# Substitutions in a minibinder against a flavin reductase family protein

The target is a flavin reductase family protein from Actinomycetes.

Target sequence: MARLPTGVSIVTTRHGGGADHGFTAGTVTSVSLDPPLVSVCVARDANCYPAFAAASSFVVSVAGPGQAALARLFATKRADKFAGGRFRRTGCGALAVDGARLVLECRVWARYAGGDHDILVGEVIGGEVGEGDALVFVDRVFGTIAS

Starting binder sequence: NALESLLAKTNLSPKDKRALQAYYDELMNFAARNGVSSSMKAWGVFRFIQIIVFGVEYGFSPEEIEKFAKDFLKKFKKAVKKKKKKKKKKKKKQ

The two are predicted to dock like this:
Amino acid sequence: MARLPTGVSIVTTRHGGGADHGFTAGTVTSVSLDPPLVSVCVARDANCYPAFAAASSFVVSVAGPGQAALARLFATKRADKFAGGRFRRTGCGALAVDGARLVLECRVWARYAGGDHDILVGEVIGGEVGEGDALVFVDRVFGTIAS
Amino acid sequence: NALESLLAKTNLSPKDKRALQAYYDELMNFAARNGVSSSMKAWGVFRFIQIIVFGVEYGFSPEEIEKFAKDFLKKFKKAVKKKKKKKKKKKKKQ
């Protein structure tokens, strides 16, 4: 039985050459209401760091219970993380996780050095609340479809 | 909705879950009535979720978590109204 840690998000970007990159973050935090800003820490030694260092936009997909396996995959350094999951291309270009609890479409606002991490700040320019009525749990004990 | 599945994962009492749900419902109703953009609504929901998540994780009481949620809702409403006033002034100048 897989359990998703509370507050885990899959953070994605599309590099200028068209490739998608992403990682799992527990560090996404609301920063400002006006403008609506969020922040995420990106480790400088992460394989995806060059893509995020050059990014003009990124997407935060807040993972639900049925997405624990996907969140674990995006916490690894494995290639082609996007092959097995369901994703939707957003207006900013980066992929959102289909069925995510919450999607935040972000334009990069600022970057700050934070030691062995960069603090990437994004202005939320698009969003989607809830996955509608469908819930899919990874747990073998049950599976839920929207009624 | 995102809040129902989140609350189901907490060990909060049914009473506390209903109270937080009521604040969430008020956030969503206010956003709908005031034409709040999808981006601002999504940000607001994200912040609300974080209040619950961090409140439970750091061991805050249900009363403290409810206070955080209430205070946030008040600030959210104020900011939305402030943005509306700025838009009206900008349009009149053009």

All structures and binding changes here come from a computational model assessing predicted interfaces, not from measurement.

## Helix 3 at target S30, and the other helices

The first step pairs L to E at position 6 with R to Q at position 47, and predicted binding goes down. Binder R47, on helix 3, hydrogen bonds to target S30 and rests against it, while L6, on helix 1, has no stable contact. The variant cannot be placed reliably, so we cannot tell which substitution is responsible. The starting design remains the incumbent.

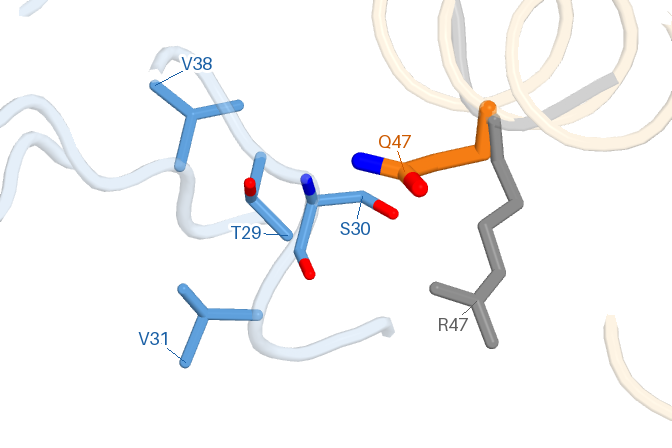
R to Q at position 47, overlaid on the earlier pose, with the old side chain gray, the new one orange and target T29, S30, V31 and V38 blue. In every panel, a dashed line is a polar contact in that particular model; a bond that most other predictions lack is treated as absent in the text.

The variant with Y to H at position 24 and A to L at position 79 should bind less tightly than the incumbent. Binder Y24, on helix 2, only grazes target V129, and A79, on helix 4, sits against target L33. Leucine may be too bulky there, but without a dependable pose that is a guess.

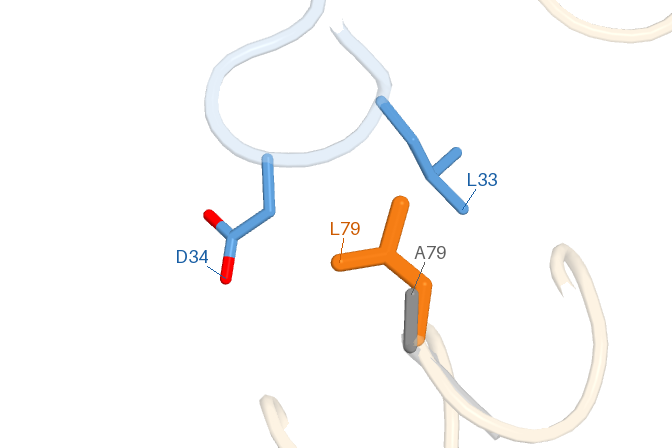
A to L at position 79, overlaid on the earlier pose beside target L33 and D34.

With L to Q at position 6 and K to N at position 86, modelled binding falls short of the incumbent's. Neither original residue touches the target consistently, and the variant's placement is uncertain, so contacts offer no explanation. Both polar replacements of binder L6 accompany a loss, which hints that the leucine matters, though neither is tested alone.

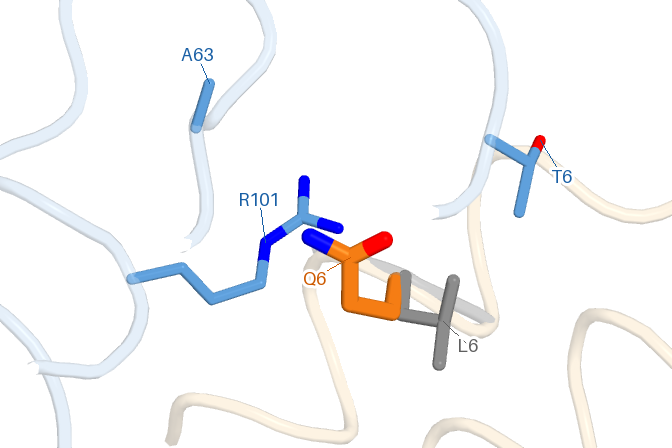
L to Q at position 6, overlaid on the earlier pose near target T6, A63 and R101.

## Helix 1 and the start of helix 3

If K to E at position 9 is applied, predicted binding goes up. The lysine has no lasting partner on the target, whereas the glutamate forms a salt bridge with target R101, hydrogen bonds to the backbone of T6 and lies against P5. Reversing the charge near an arginine plausibly anchors helix 1, outweighing the lost contact between binder K41 and target V129. This variant becomes the incumbent.

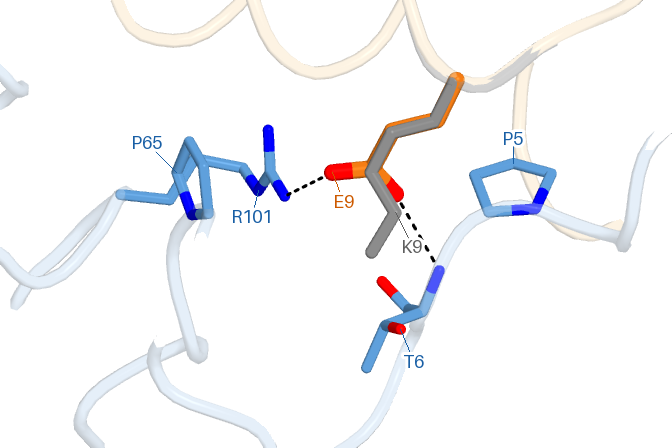
K to E at position 9, with the old binder overlaid on the new pose, among target P5, T6, P65 and R101.

Changing S to E at position 39 should leave binding about level with the incumbent's. Either residue lies against the target strand at V124, I125 and G126. The carboxylate picks up no polar partner and seems merely tolerated, so serine stays.

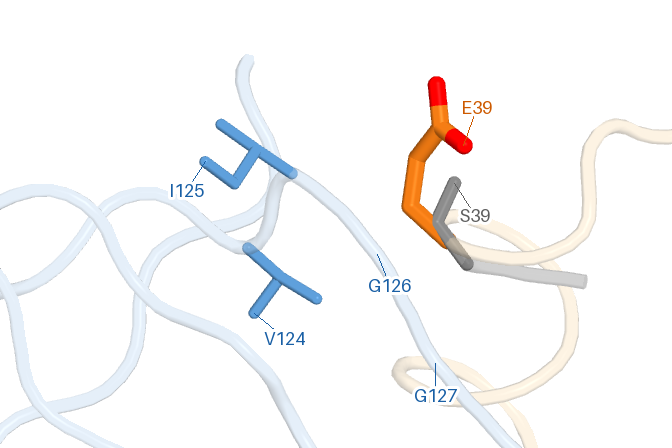
S to E at position 39, along target V124 to G127.

Combining S to V at position 5 with M to F at position 28 is predicted to underperform the incumbent by a wide margin. Binder S5 touches target P65 and hydrogen bonds to R101, a bond that a valine side chain cannot make. Binder M28 has no regular target contact, but a ring there might disturb the fold. No trustworthy pose emerges to separate these possibilities.

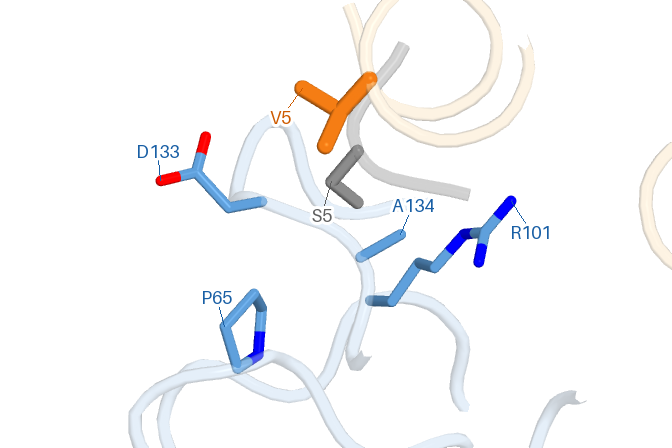
S to V at position 5, near target P65, R101, D133 and A134.

## The target's L33 loop and neighbouring strands

Apply W to F at position 43 together with A to V at position 79, and computed binding rises. Binder W43 lies against target S30, S32, L33 and P36 and hydrogen bonds to the backbone of S32 and L37. Phenylalanine gives up those bonds, keeps the packing and adds target V38. Binder V79 reaches target D34 as well as L33, and binder F72 also settles onto L33.

Meanwhile, binder F46 loses target V62, and binder R47 loses its hydrogen bond to target S30. A better nonpolar fit around the loop may repay these losses, though the credit cannot be divided. Both substitutions are carried forward.

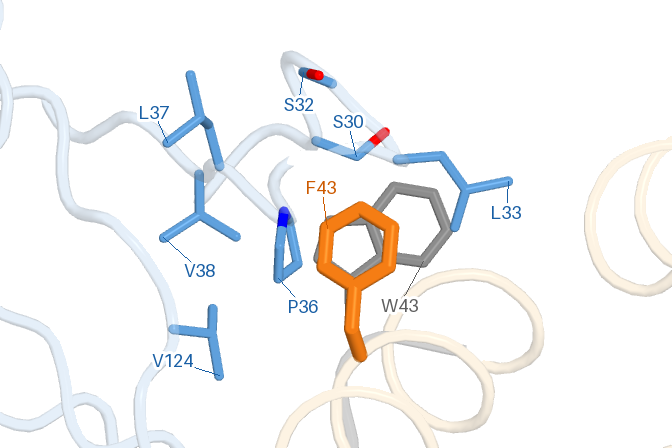
W to F at position 43, among target S30, S32, L33, P36, L37 and V38.

The variant with S to P at position 38 and V to I at position 79 is expected to bind less tightly. Position 38 only skims the target near G127 in either form, and isoleucine meets the same target residues as valine. However, binder F43 trades target S32 for V124, and binder Q50 loses a hydrogen bond to target S30. Either proline's restricted backbone or the larger side chain at 79 could be nudging helix 3.

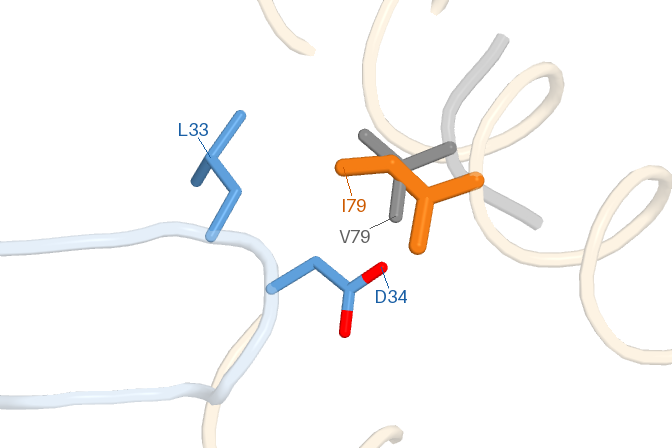
V to I at position 79, beside target L33 and D34.

With Y to E at position 24 and A to R at position 42, predicted binding trails the incumbent's badly. Binder A42 sits against target G127, where a close approach to the strand probably leaves little room for arginine. Replacing the tyrosine with a charge may also unsettle the binder. The variant has no reliable docking, so both ideas remain inferences.

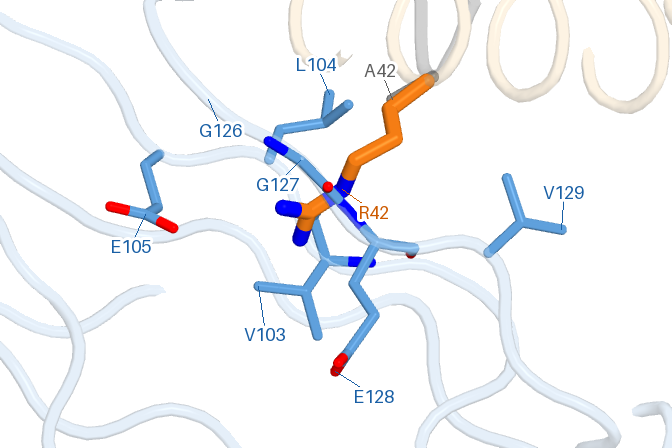
A to R at position 42, overlaid on the earlier pose near target V103 to E105 and G126 to V129.

If S to A at position 39 and Q to E at position 50 are introduced, modelled binding climbs sharply. Alanine keeps serine's contacts with target V124, I125 and G126. Glutamate keeps the hydrogen bonds to the backbone and side chain of target S30, while dropping glutamine's bond to the V28 backbone.

The contacts alone do not explain so large a gain. A charged acceptor may hold target S30 more firmly, and alanine may favor both the helix and its nonpolar neighbours. The pair enters the incumbent together.

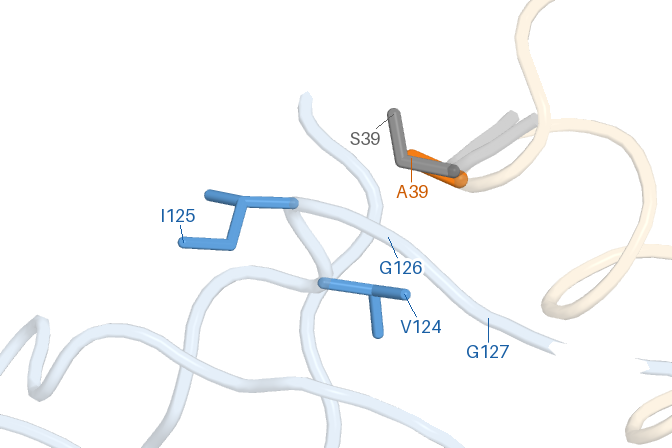
S to A at position 39, along target V124 to G127.

## Around target R101, V129 and P36

The next step, A to V at position 2 with R to K at position 47, should tighten binding relative to the incumbent. Binder A2 offers a backbone hydrogen bond to target R101, whereas valine nestles against R101, V129 and G130. Binder L6 now also meets target R101, and binder E9 gains a hydrogen bond to target T6.

On helix 3, lysine hydrogen bonds to target S30, which the incumbent's arginine only brushes. Better seating of helix 1 and the restored bond could each contribute, and both substitutions are kept.

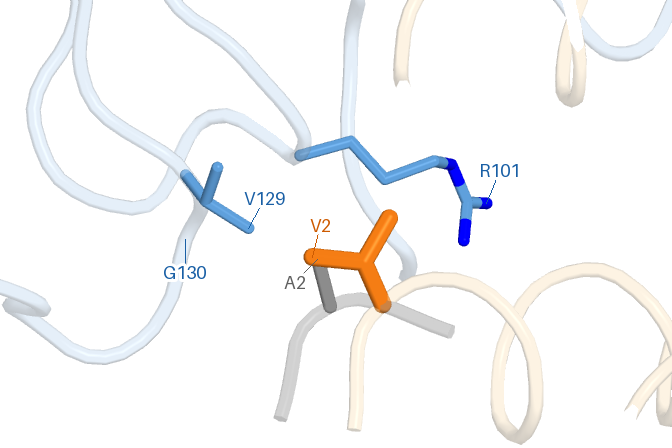
A to V at position 2, beside target R101, V129 and G130.

A variant with M to F at position 40 and V to Y at position 45 underperforms the incumbent in the prediction. The rings find no new partners: position 40 still meets target L33 and P36, and position 45 target L102 and V129. Binder V53 and V56 gain target L4, but binder V2 loses target V129, and binder L6 and E9 lose their packing and hydrogen bond, respectively, with target T6. The added bulk may loosen helix 1.

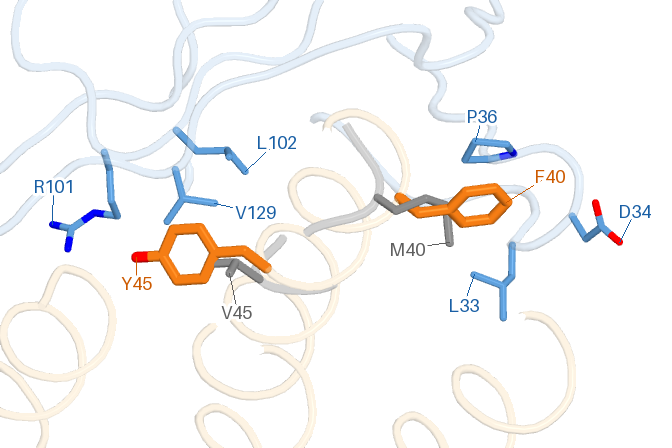
V to Y at position 45 and M to F at position 40, with target L33, P36, L102 and V129.

If F to A at position 43 is made on its own, predicted binding drops. The ring spans target S30, S32, L33, P36 and V38, while alanine scarcely reaches P36, L104 and V124. The binder shifts, its K47 exchanging the hydrogen bond to target S30 for simple contact, and its M40 and I49 leaving target P36 and L102, respectively. This suggests that a large side chain here seats the whole helix.

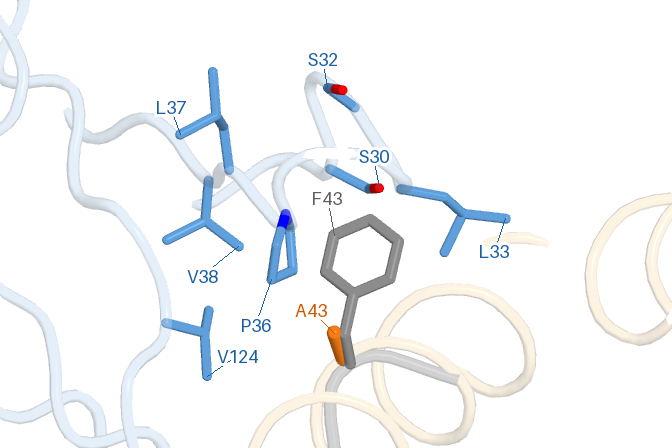
F to A at position 43, among target S30, S32, L33, P36, V38 and V124.

## Helix 4 and the length of helix 3

With K to R at position 82, the binder should hold the target about as well as the incumbent does. Arginine makes a salt bridge to target D34 where lysine has no persistent contact, while binder V53 loses target T6. A peripheral salt bridge competes with water and may be worth little. Lysine is retained.

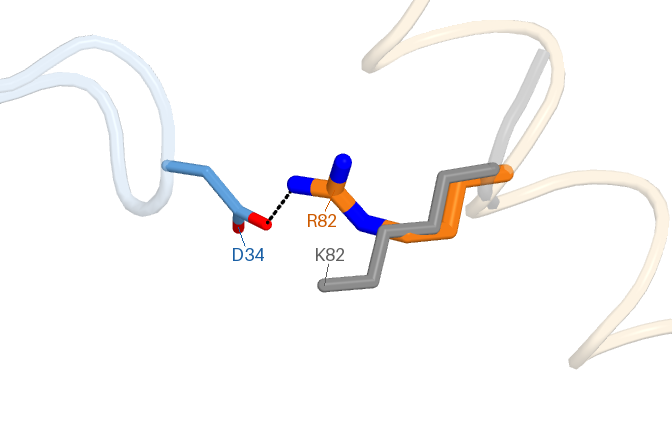
K to R at position 82, near target D34.

Computed binding for A to D at position 39 with F to Y at position 46 falls below the incumbent's. Aspartate keeps alanine's contacts with target V124 and I125. Tyrosine adds a hydrogen bond to the backbone of target V28 and retains V28, V62, L102 and L104, but loses phenylalanine's contacts with T29, S30 and V38. Binder E9 also picks up target P5.

The hydroxyl may pull the ring from its best fit. The earlier tolerance of glutamate at 39 points toward the tyrosine, but aspartate is shorter and could carry its own cost.

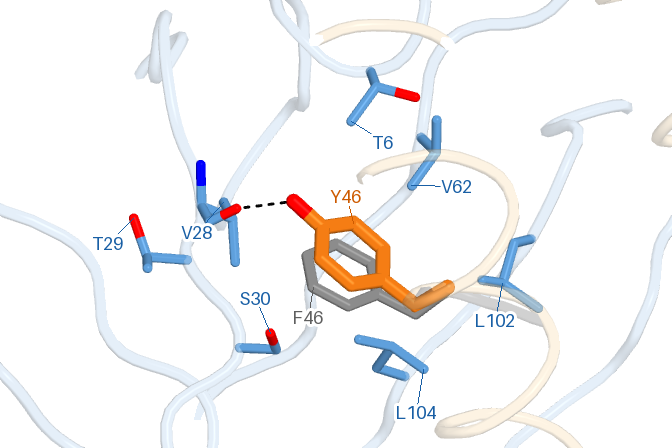
F to Y at position 46, among target V28, T29, S30, V62, L102 and L104.

If M to Y at position 40 and V to N at position 53 are applied, predicted binding stays roughly flat. Tyrosine preserves the packing against target L33 and P36 and adds a hydrogen bond to D34, whereas asparagine largely gives up valine's contact with target T6 and G7. Binder I49 gains target R101, but binder L6 loses its packing and E9 its hydrogen bond with target T6. Gains and losses may cancel, and the incumbent stands.

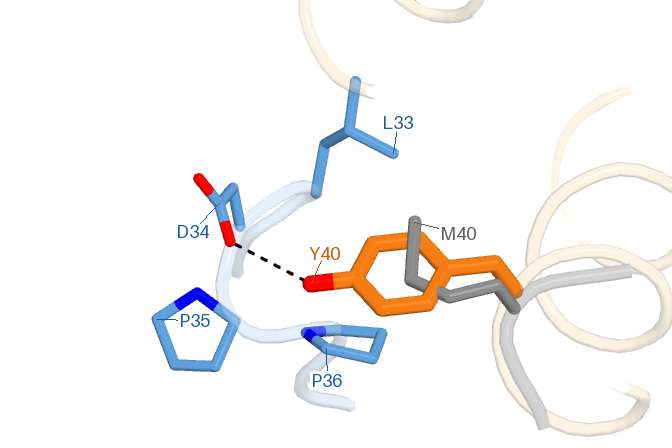
M to Y at position 40, beside target L33 to P36.

## The whole interface

The best design carries A to V at position 2, K to E at 9, S to A at 39, W to F at 43, R to K at 47, Q to E at 50 and A to V at 79. Its interface is modelled with confidence, and it is predicted to bind far better than the starting design.

Final binder sequence: NVLESLLAETNLSPKDKRALQAYYDELMNFAARNGVSSAMKAFGVFKFIEIIVFGVEYGFSPEEIEKFAKDFLKKFKKVVKKKKKKKKKKKKKQ

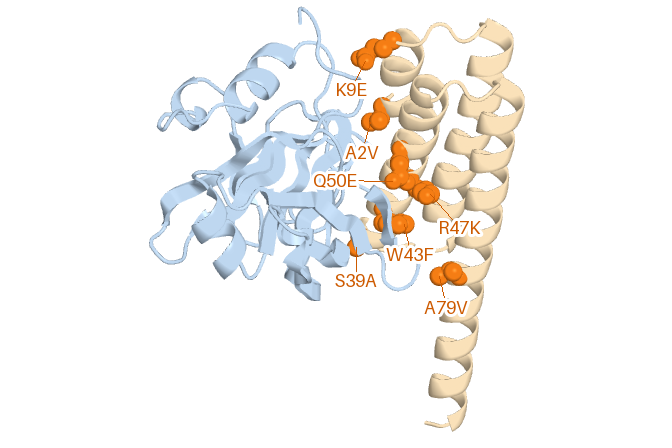
The final complex, with the target pale blue, the binder pale orange and side chains that differ from the start as orange spheres.

The predictions favor a nonpolar centre on helix 3. Phenylalanine at binder position 43 fits against target L33, P36 and V38, and phenylalanine at 46 against V28, V62, L102 and L104. Alanines at 39 and 42 suit the target strand from V124 to G127, although 39 also tolerates glutamate in place of serine. Binder M40, F72, F76 and V79 surround target L33, while binder V45 and I49 cover target L102.

The favored polar residues have specific partners. Glutamate at 9, facing target R101 and T6, is the one gain shown in isolation, and valine at 2 and leucine at 6 add packing nearby. Lysine at 47 and glutamate at 50 both hydrogen bond to target S30.

The predictions argue most directly against lysine at 9 and alanine at 43. Paired substitutions also suggest avoiding polar residues at 6, loss of serine at 5 or tyrosine at 24, arginine at 42, tyrosine at 45 or 46, and leucine or isoleucine at 79. Extra polar bonds to target D34 bring no net predicted gain in these variants, so preserving the central packing and the helix 1 anchor looks more valuable than adding contacts at the rim.